# A nanobody against a bacterial Big-1 domain

The binder, a nanobody, covers a patch of short strands and loops on a bacterial Big-1 domain-containing protein. This surface mixes hydrophobic side chains, glycines and charges of both signs. All structures and binding effects here are computed predictions, not experimental findings.

Target: MVTVQVRWKGSNQPVKGSRVALGFDGLDRGVTSPQYTDSNGEARFSGSGTGEVYVDGTTRYTGRLDGRIVVYIPGP

Starting design: EVQLQESGGGLVQAGGSLRLSCAASGSSSIIAFMGWYRQAPGKQREVVAVISGGGRTDYVDSVKGRFTISRDNAKNTVYLQMNSLKPEDTAVYYCNVKILAEPATDEWGKGTLVTVSS

A model of the two together, with the target as the first chain:
């Protein structure tokens, strides 16, 4: 299971409504359907591996996709 | 709706090179992965190379060191540089994209024929 939390870089506040997806490394590997962050700035995905986190279409994290990942986006 | 337009296929001698291109156009959907697949006569379609939105690549073993995948995110275009071509590389090559849509979807090109003669 992967939990992604999106936060504003400036205020460090959670970001609700961000469109998050995971892309797993490997041949013929999938990208997840998007999940929108909740009031705590969180989106949840099944599975684990390595790859990328996309927030609103931009790669914000590369590495292990397992457990909790916090990413920051520019802004307030 | 995303549309894919492939180019660059053709006839080439063994040891030669070709560069395939595939431009994605249409809706403003965000493309996560781009890739190349191929289907030789009498065989199932197989993955050749993939590239992520962040530029991470992977290749089937039979093309490692000979083929290079790249993408231009500004143009939503994926390329396959094919060097040291062998007759066994003869196939129809298909572009594929994985789209960050709801639900996540694939789109496929119509294919471009690559023929490698000995």
């Amino acid at each position: 299971m992967v939990t992604v939390q999106v936060r504003w870089k400036g205020s460090n506040q959670p970001v609700k409504g961000s469109r998050v997806a995971l892309g797993f490394d490997g041949l013929d590997r999938g990208v997840t359907s998007p999940q929108y962050t909740d009031s705590n700035g969180e989106a949840r995905f099944s599975g684990s591996g390595t790859g990328e986190v996309y927030v609103d279409g931009t790669t914000r994290y590369t590495g292990r996709l397992d457990g909790r990942i916090v990413v920051y986006i520019p802004g307030p | 709706e995303v549309q894919l337009q492939e180019s660059g296929g053709g006839l080439v001698q063994a040891g030669g090179s070709l560069r395939l291109s595939c431009a994605a156009s249409g809706s403003s959907s965000i493309i996560a992965f781009m890739g190349w697949y191929r289907q030789a006569p009498g065989k199932q379609r197989e993955v050749v190379a993939v590239i992520s939105g962040g530029g991470r690549t992977d290749y089937v073993d039979s093309v490692k060191g000979r083929f290079t995948i790249s993408r231009d995110n500004a143009k939503n275009t994926v390329y396959l540089q094919m060097n040291s071509l062998k007759p066994e590389d003869t196939a129809v090559y298909y572009c594929n994209v994985k789209i960050l849509a709801e639900p996540a979807t694939d789109e496929w090109g119509k294919g471009t024929l690559v023929t490698v003669s000995s």

Numbering is sequential along each chain. Each round substitutes binder residues in the working design, the best so far, and is compared with it.

## The loops around target Glu52 and Tyr54

Problem: How would Phe33→Trp, Gly53→Tyr and Gly54→His change engagement with the target?

Solution: They weaken predicted engagement. Originally, Phe33 rests on target Gly23, and the CDR2 glycines make backbone hydrogen bonds to target Tyr54 and Glu52. Larger rings may not fit, but no reliable pose emerges.

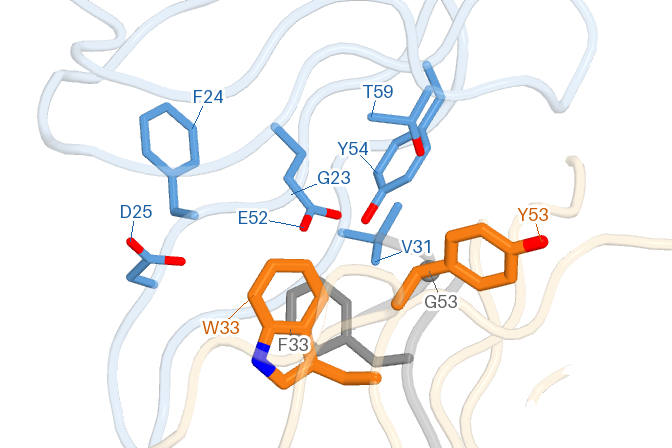
Phe33→Trp and Gly53→Tyr near target Gly23 and Tyr54, with old side chains gray, new ones orange and target residues blue. The close-ups each come from a single predicted structure, whose polar contacts are dashed; the description keeps to bonds found in a majority of the models.

Problem: Which way do Ile30→Thr, Ser52→His and Ala104→His shift affinity?

Solution: Downward, the prediction says. The original residues respectively touch target Gly57 and hydrogen-bond to target Glu52 and Ser33. The variant cannot be placed confidently, so the cause is unclear.

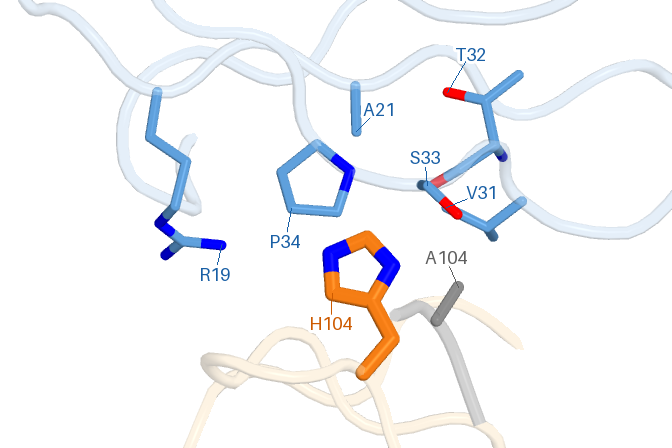
Ala104→His near target Thr32 and Ser33.

Problem: Gly53→Ser, Leu100→Phe and Ala101→Arg would impair recognition. True?

Solution: True, as modelled. Positions 53 and 100 lose backbone hydrogen bonds to target Tyr54 and Arg19, perhaps outweighing Phe100's added packing on target Ala21 and Gly57. Position 101 stays peripheral.

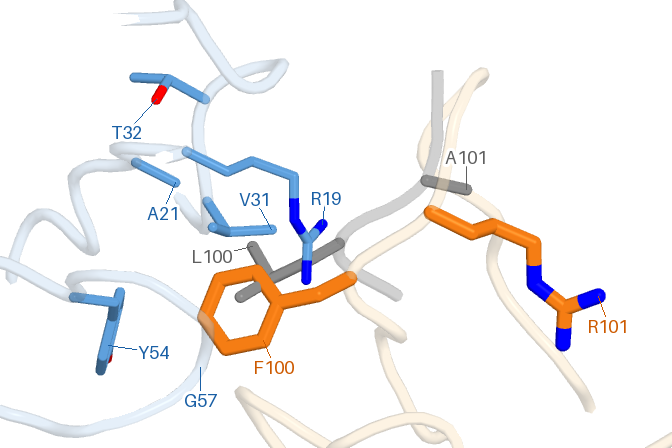
Leu100→Phe and Ala101→Arg near target Arg19 and Ala21.

Problem: Do Val50→Thr, Ser52→Val and Tyr59→Val hurt binding?

Solution: No, predicted binding is essentially unchanged, and the starting design stays. Thr50 gains hydrogen bonds to target Leu27's backbone and Arg29, while Val52 trades its bond to target Glu52 for packing. These effects may cancel.

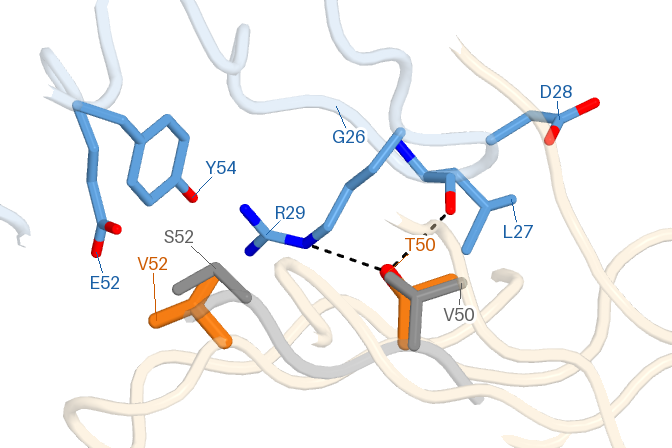
Val50→Thr and Ser52→Val near target Leu27, Arg29 and Glu52.

Problem: How does the Ile30→Phe, Gly53→Ala and Ile99→Val variant bind compared with the working design?

Solution: Far more tightly, by prediction, and it becomes the working design. In CDR1, Phe30 keeps the contact with target Gly57 and adds target Tyr54, plausibly because a broad ring suits an aromatic neighbor. Binder Glu102 also gains a salt bridge to target Arg19. Ala53 loses the backbone bond to target Tyr54, and Val99 makes no lasting contact. No substitution can be credited alone.

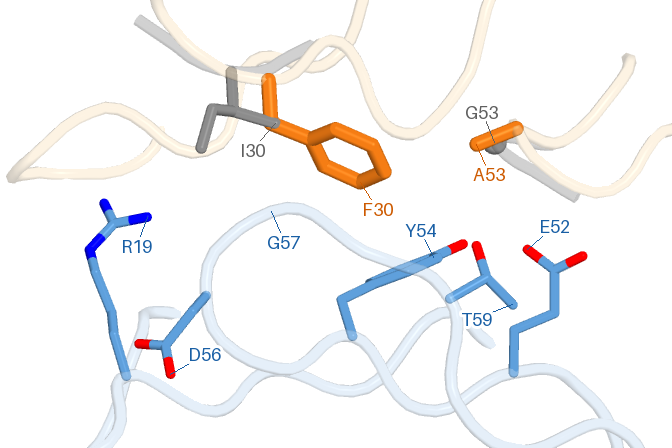
Ile30→Phe and Gly53→Ala near target Tyr54 and Gly57.

Problem: Is it correct that the Ser52→Asp, Gly54→Pro and Ala101→Pro variant outperforms the working design?

Solution: Incorrect; predicted binding is far weaker, with no trustworthy pose. Ser52 and Gly54 both hydrogen-bond to target Glu52. Aspartate might repel that acid, and proline has no backbone NH to offer it.

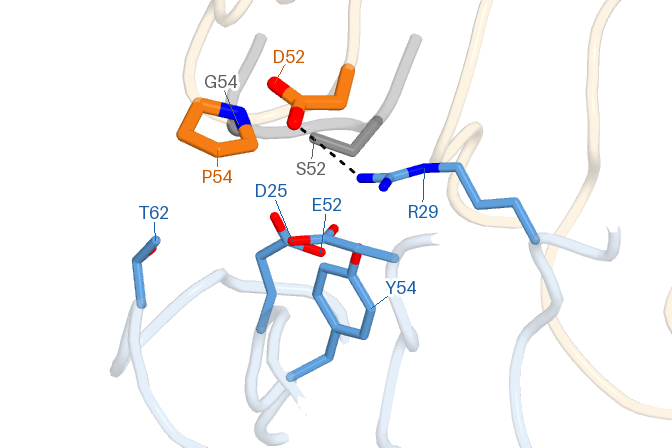
Ser52→Asp and Gly54→Pro near target Glu52.

## The target stretch from Gly23 to Pro34

Problem: How would Ala101→Arg, Glu102→Asp and Ala104→Pro change engagement?

Solution: They strengthen predicted engagement and are carried forward. In CDR3, Ala104 only grazes the target, whereas Pro104 settles against target Val31, Thr32 and Ser33. Its ring may both fill space and stiffen the loop. Asp102 keeps touching target Pro34 but gives up target Arg19 and Tyr36, so that salt bridge appears dispensable. Arg101 remains marginal.

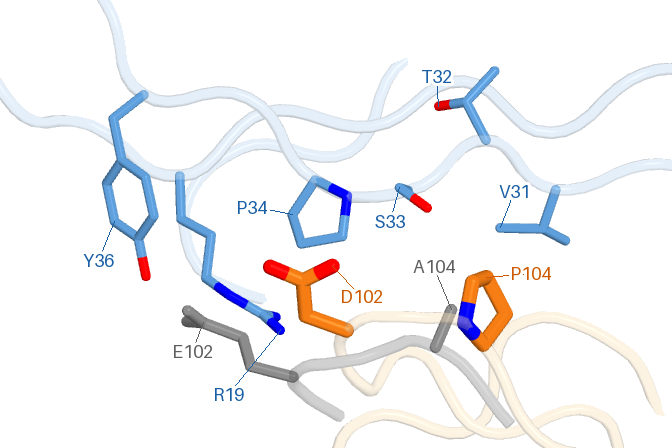
Glu102→Asp and Ala104→Pro near target Val31, Ser33 and Pro34.

Problem: Which way do Phe33→Pro, Tyr59→Phe and Pro104→Asp shift affinity?

Solution: Sharply downward, by prediction. Phe33 covers target Gly23, Arg29, Gly30 and Val31; proline reaches only target Val31 and Tyr54, and binder Phe30 loses its packing. Asp104 swaps proline's contacts for a salt bridge to target Arg19, apparently a poor trade.

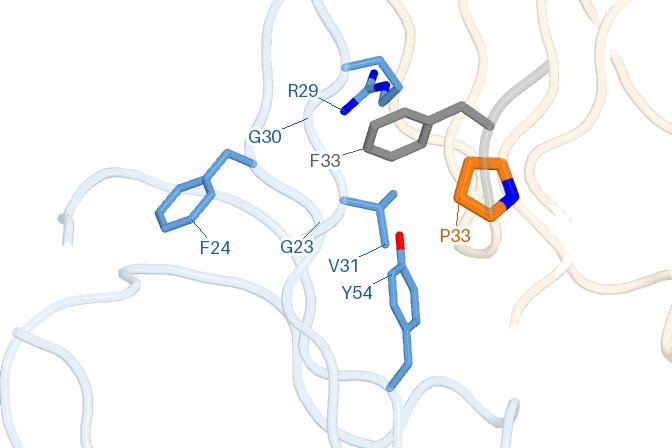
Phe33→Pro near target Gly23, Val31 and Tyr54.

Problem: Phe33→Glu, Ile51→Gln and Tyr59→Ile would impair recognition. True?

Solution: True, and severely in the model. Glu33 keeps none of the ring's contacts. Glycines leave the target backbone exposed, which probably suits a flat ring better than a charge. Positions 51 and 59 have little or no contact either way.

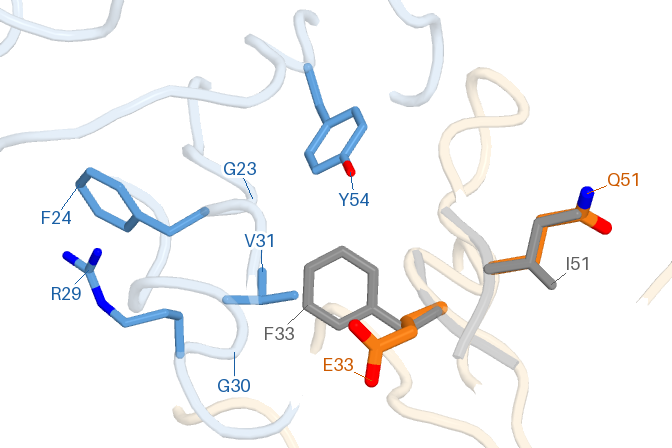
Phe33→Glu and Ile51→Gln, with target Gly23, Gly30 and Val31.

Problem: Do Phe33→His, Arg56→Leu and Pro104→Ser hurt binding?

Solution: Yes, predicted binding suffers greatly. His33 and Ser104 gain hydrogen bonds to the target backbone but give up packing. Leu56 loses the salt bridge to target Asp25 and touches only target Thr62. The new bonds seemingly cannot compensate.

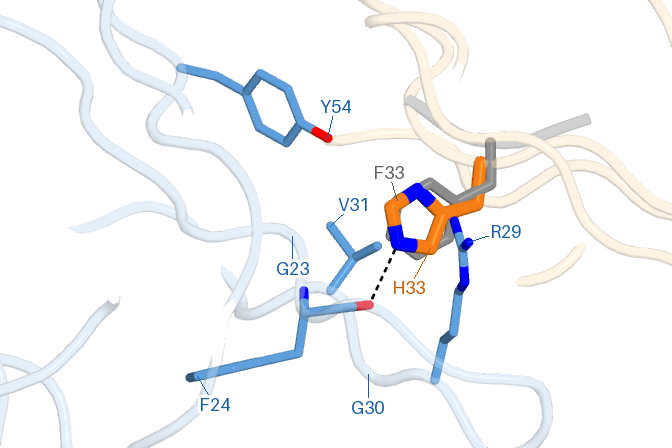
Phe33→His near target Gly23, Phe24 and Val31.

Problem: How does the Phe30→Tyr, Asp58→Lys and Pro104→Leu variant bind by comparison?

Solution: Far more weakly, as computed. Tyr30 preserves the ring's contacts and adds a hydrogen bond to target Thr59. However, Lys58 loses a salt bridge to target Arg29 and a hydrogen bond to target Gly26, and Leu104 keeps only target Val31. Either loss could matter.

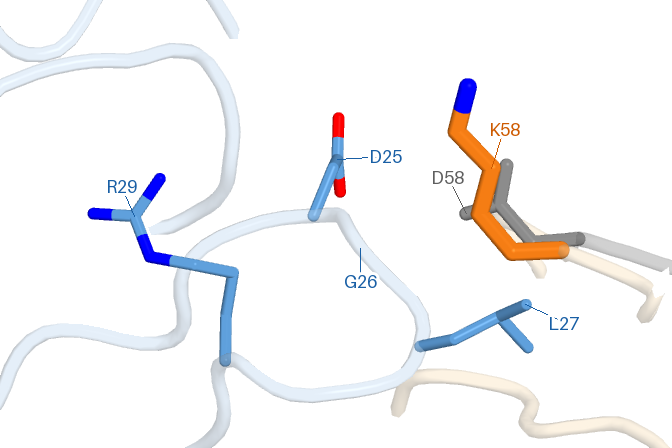
Asp58→Lys near target Gly26, Leu27 and Arg29.

Problem: Is it correct that the Phe30→Asn, Pro103→Gly and Pro104→Ala variant outperforms the working design?

Solution: Incorrect; predicted binding falls far short. Asn30 loses the packing on target Tyr54 and Gly57, and Ala104 merely brushes target Val31. Removing both prolines may also loosen CDR3.

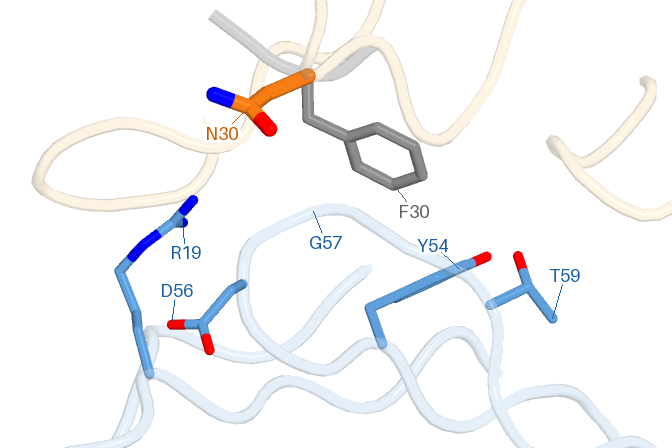
Phe30→Asn near target Tyr54 and Gly57.

## Around target Arg19 and Arg29

Problem: How would Ser29→Gly, Ala32→Pro and Lys98→Ile change engagement?

Solution: They strengthen predicted engagement and join the working design. Ile98 keeps lysine's contact with target Val31 and adds target Arg29. That arginine also gains hydrogen bonds from binder Tyr37 and Asn96 and a salt bridge with binder Asp106. Removing a nearby positive charge may let it settle there. Pro32 keeps alanine's contacts with target Val31 and Tyr54, and Gly29 stays clear of the target.

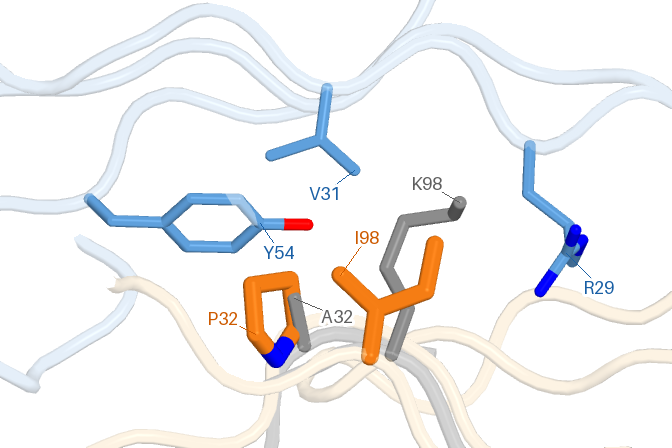
Ala32→Pro and Lys98→Ile near target Arg29, Val31 and Tyr54.

Problem: Which way do Ala53→Ser, Asp58→Ser and Leu100→Phe shift affinity?

Solution: Downward, by prediction. Ser53 adds hydrogen bonds to target Glu52 and Thr59, and Ser58 keeps its packing. But Phe100 again lacks the backbone bond to target Arg19, and binder Val50 slips off target Leu27 and Arg29, possibly offsetting the gains.

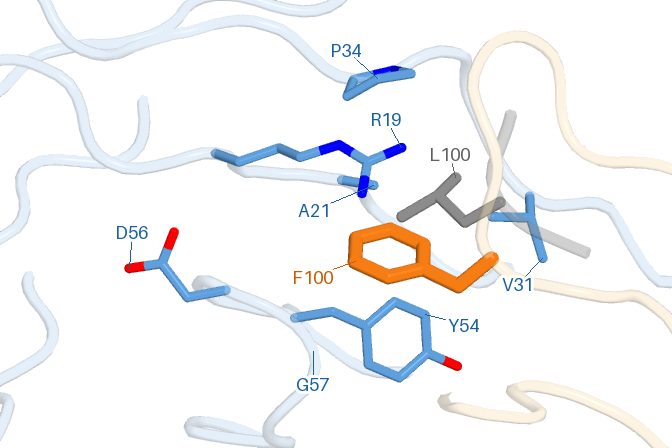
Leu100→Phe near target Arg19, Ala21 and Gly57.

Problem: Phe33→Leu, Tyr59→Arg and Arg101→Glu would impair recognition. True?

Solution: True, as modelled. Leu33 loses target Gly23 and Val31, keeping only target Arg29, which in turn loses binder Tyr37, Asn96 and Ile98. Positions 59 and 101 stay peripheral, suggesting that hydrophobicity alone cannot replace the ring.

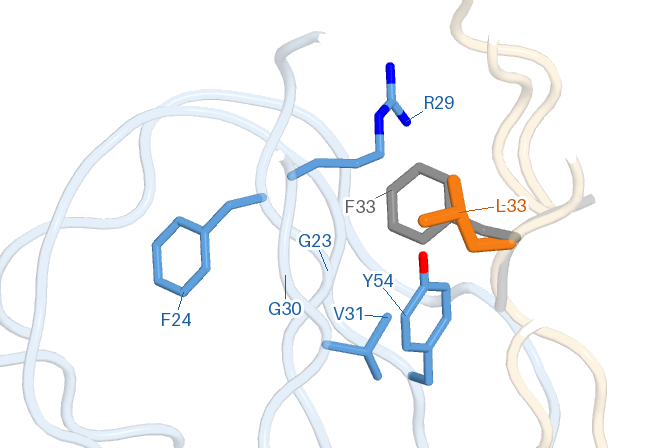
Phe33→Leu near target Gly23, Arg29 and Val31.

Problem: Do Arg56→Gln, Leu100→Asp and Pro104→Met hurt binding?

Solution: Yes, badly, by prediction. Gln56 touches target Asp25 but cannot form the salt bridge. Asp100 and binder Asp102 both pair with target Arg19, yet packing on target Ala21 and Pro34 disappears, and Met104 keeps only target Val31. Charge pairing there again seems a poor substitute for fit.

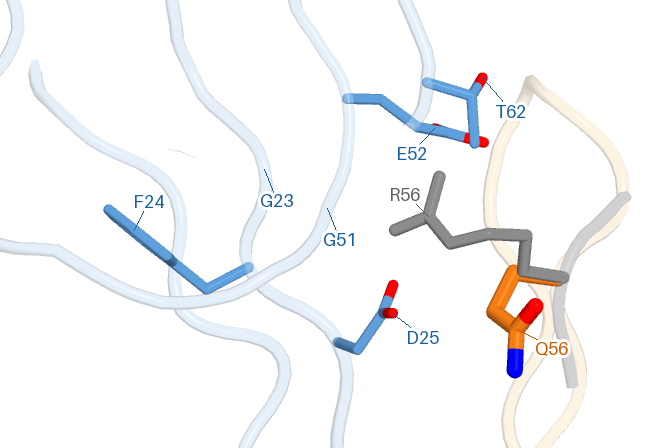
Arg56→Gln near target Asp25 and Glu52.

Problem: How does the Tyr59→Asp, Asn96→Gln and Pro103→Ala variant bind by comparison?

Solution: More weakly, as computed. Gln96 preserves the hydrogen bond to target Arg29, and the other two positions hardly meet the target. The cost may be indirect, since binder Leu100 and Asp102 lose their contacts.

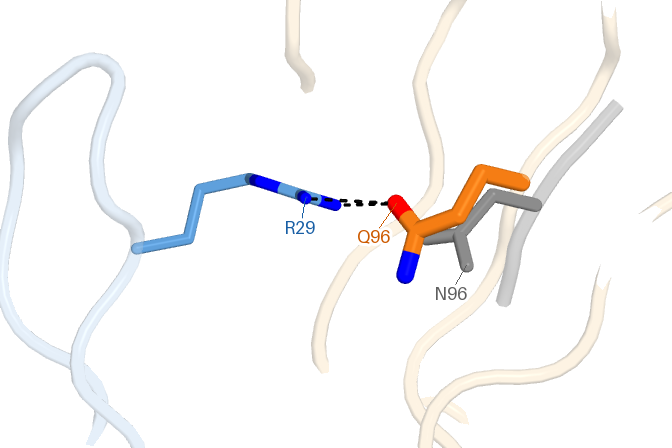
Asn96→Gln beside target Arg29.

Problem: Is it correct that the Leu100→Phe, Pro104→Ala and Asp106→Glu variant outperforms the working design?

Solution: Incorrect; predicted binding is far weaker. Glu106 retains the salt bridge to target Arg29, so suspicion falls on Ala104, which loses all of proline's packing, and Phe100, which lacks the backbone bond to target Arg19.

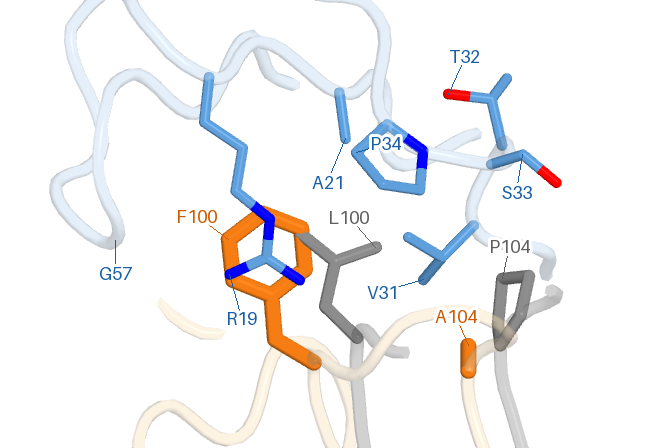
Leu100→Phe and Pro104→Ala near target Arg19, Val31 and Ser33.

Problem: How would Gly54→Ser, Leu100→Phe and Asp102→Tyr change engagement?

Solution: They weaken predicted engagement. Ser54 adds a hydrogen bond to target Glu52, and both new rings broaden their packing around target Pro34. Still, the backbone bond to target Arg19 goes, as does binder Val50's contact with target Leu27. The contacts do not clearly explain the decline.

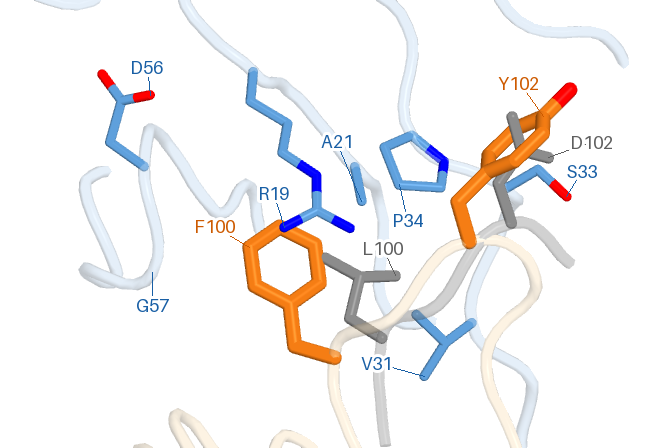
Leu100→Phe and Asp102→Tyr near target Arg19, Ser33 and Pro34.

## The whole interface

The best design combines the substitutions of rounds 5, 7 and 13. It has a confidently modelled interface and is predicted to bind far better than the start.

Final design: EVQLQESGGGLVQAGGSLRLSCAASGSSGFIPFMGWYRQAPGKQREVVAVISAGGRTDYVDSVKGRFTISRDNAKNTVYLQMNSLKPEDTAVYYCNVIVLRDPPTDEWGKGTLVTVSS

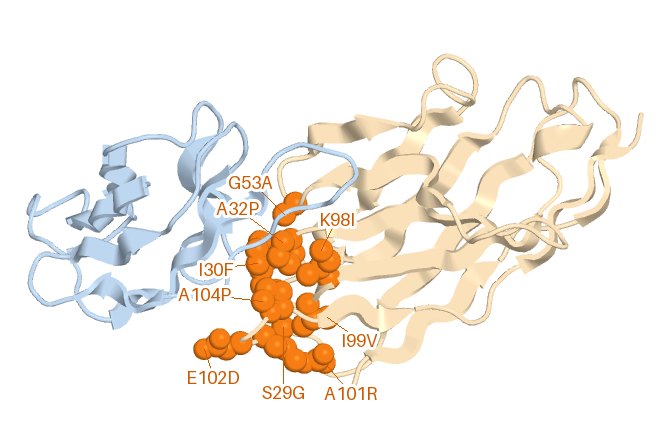
The final complex, with the target pale blue, the binder pale orange and side chains that differ from the start as orange spheres.

Because substitutions come in groups, single-position preferences are inferences. The predictions favor rings in the binder: Phe30 on target Tyr54 and Gly57, Phe33 on target Gly23, Arg29 and Val31, and Pro104 along target Val31 to Ser33. Compact hydrophobic residues fill in, with Pro32 and Ile98 on target Val31, Val47 and Val50 on target Leu27, and Leu100 on target Ala21.

They also favor complementary polar partners: binder Arg56 for target Asp25, small residues at 52 and 54 beside target Glu52, and binder Tyr37, Asn96 and Asp106 around target Arg29.

The predictions argue against replacing Phe33, Arg56 or Pro104, putting phenylalanine at 100, crowding positions 52 to 54, or trading close packing for a salt bridge to target Arg19.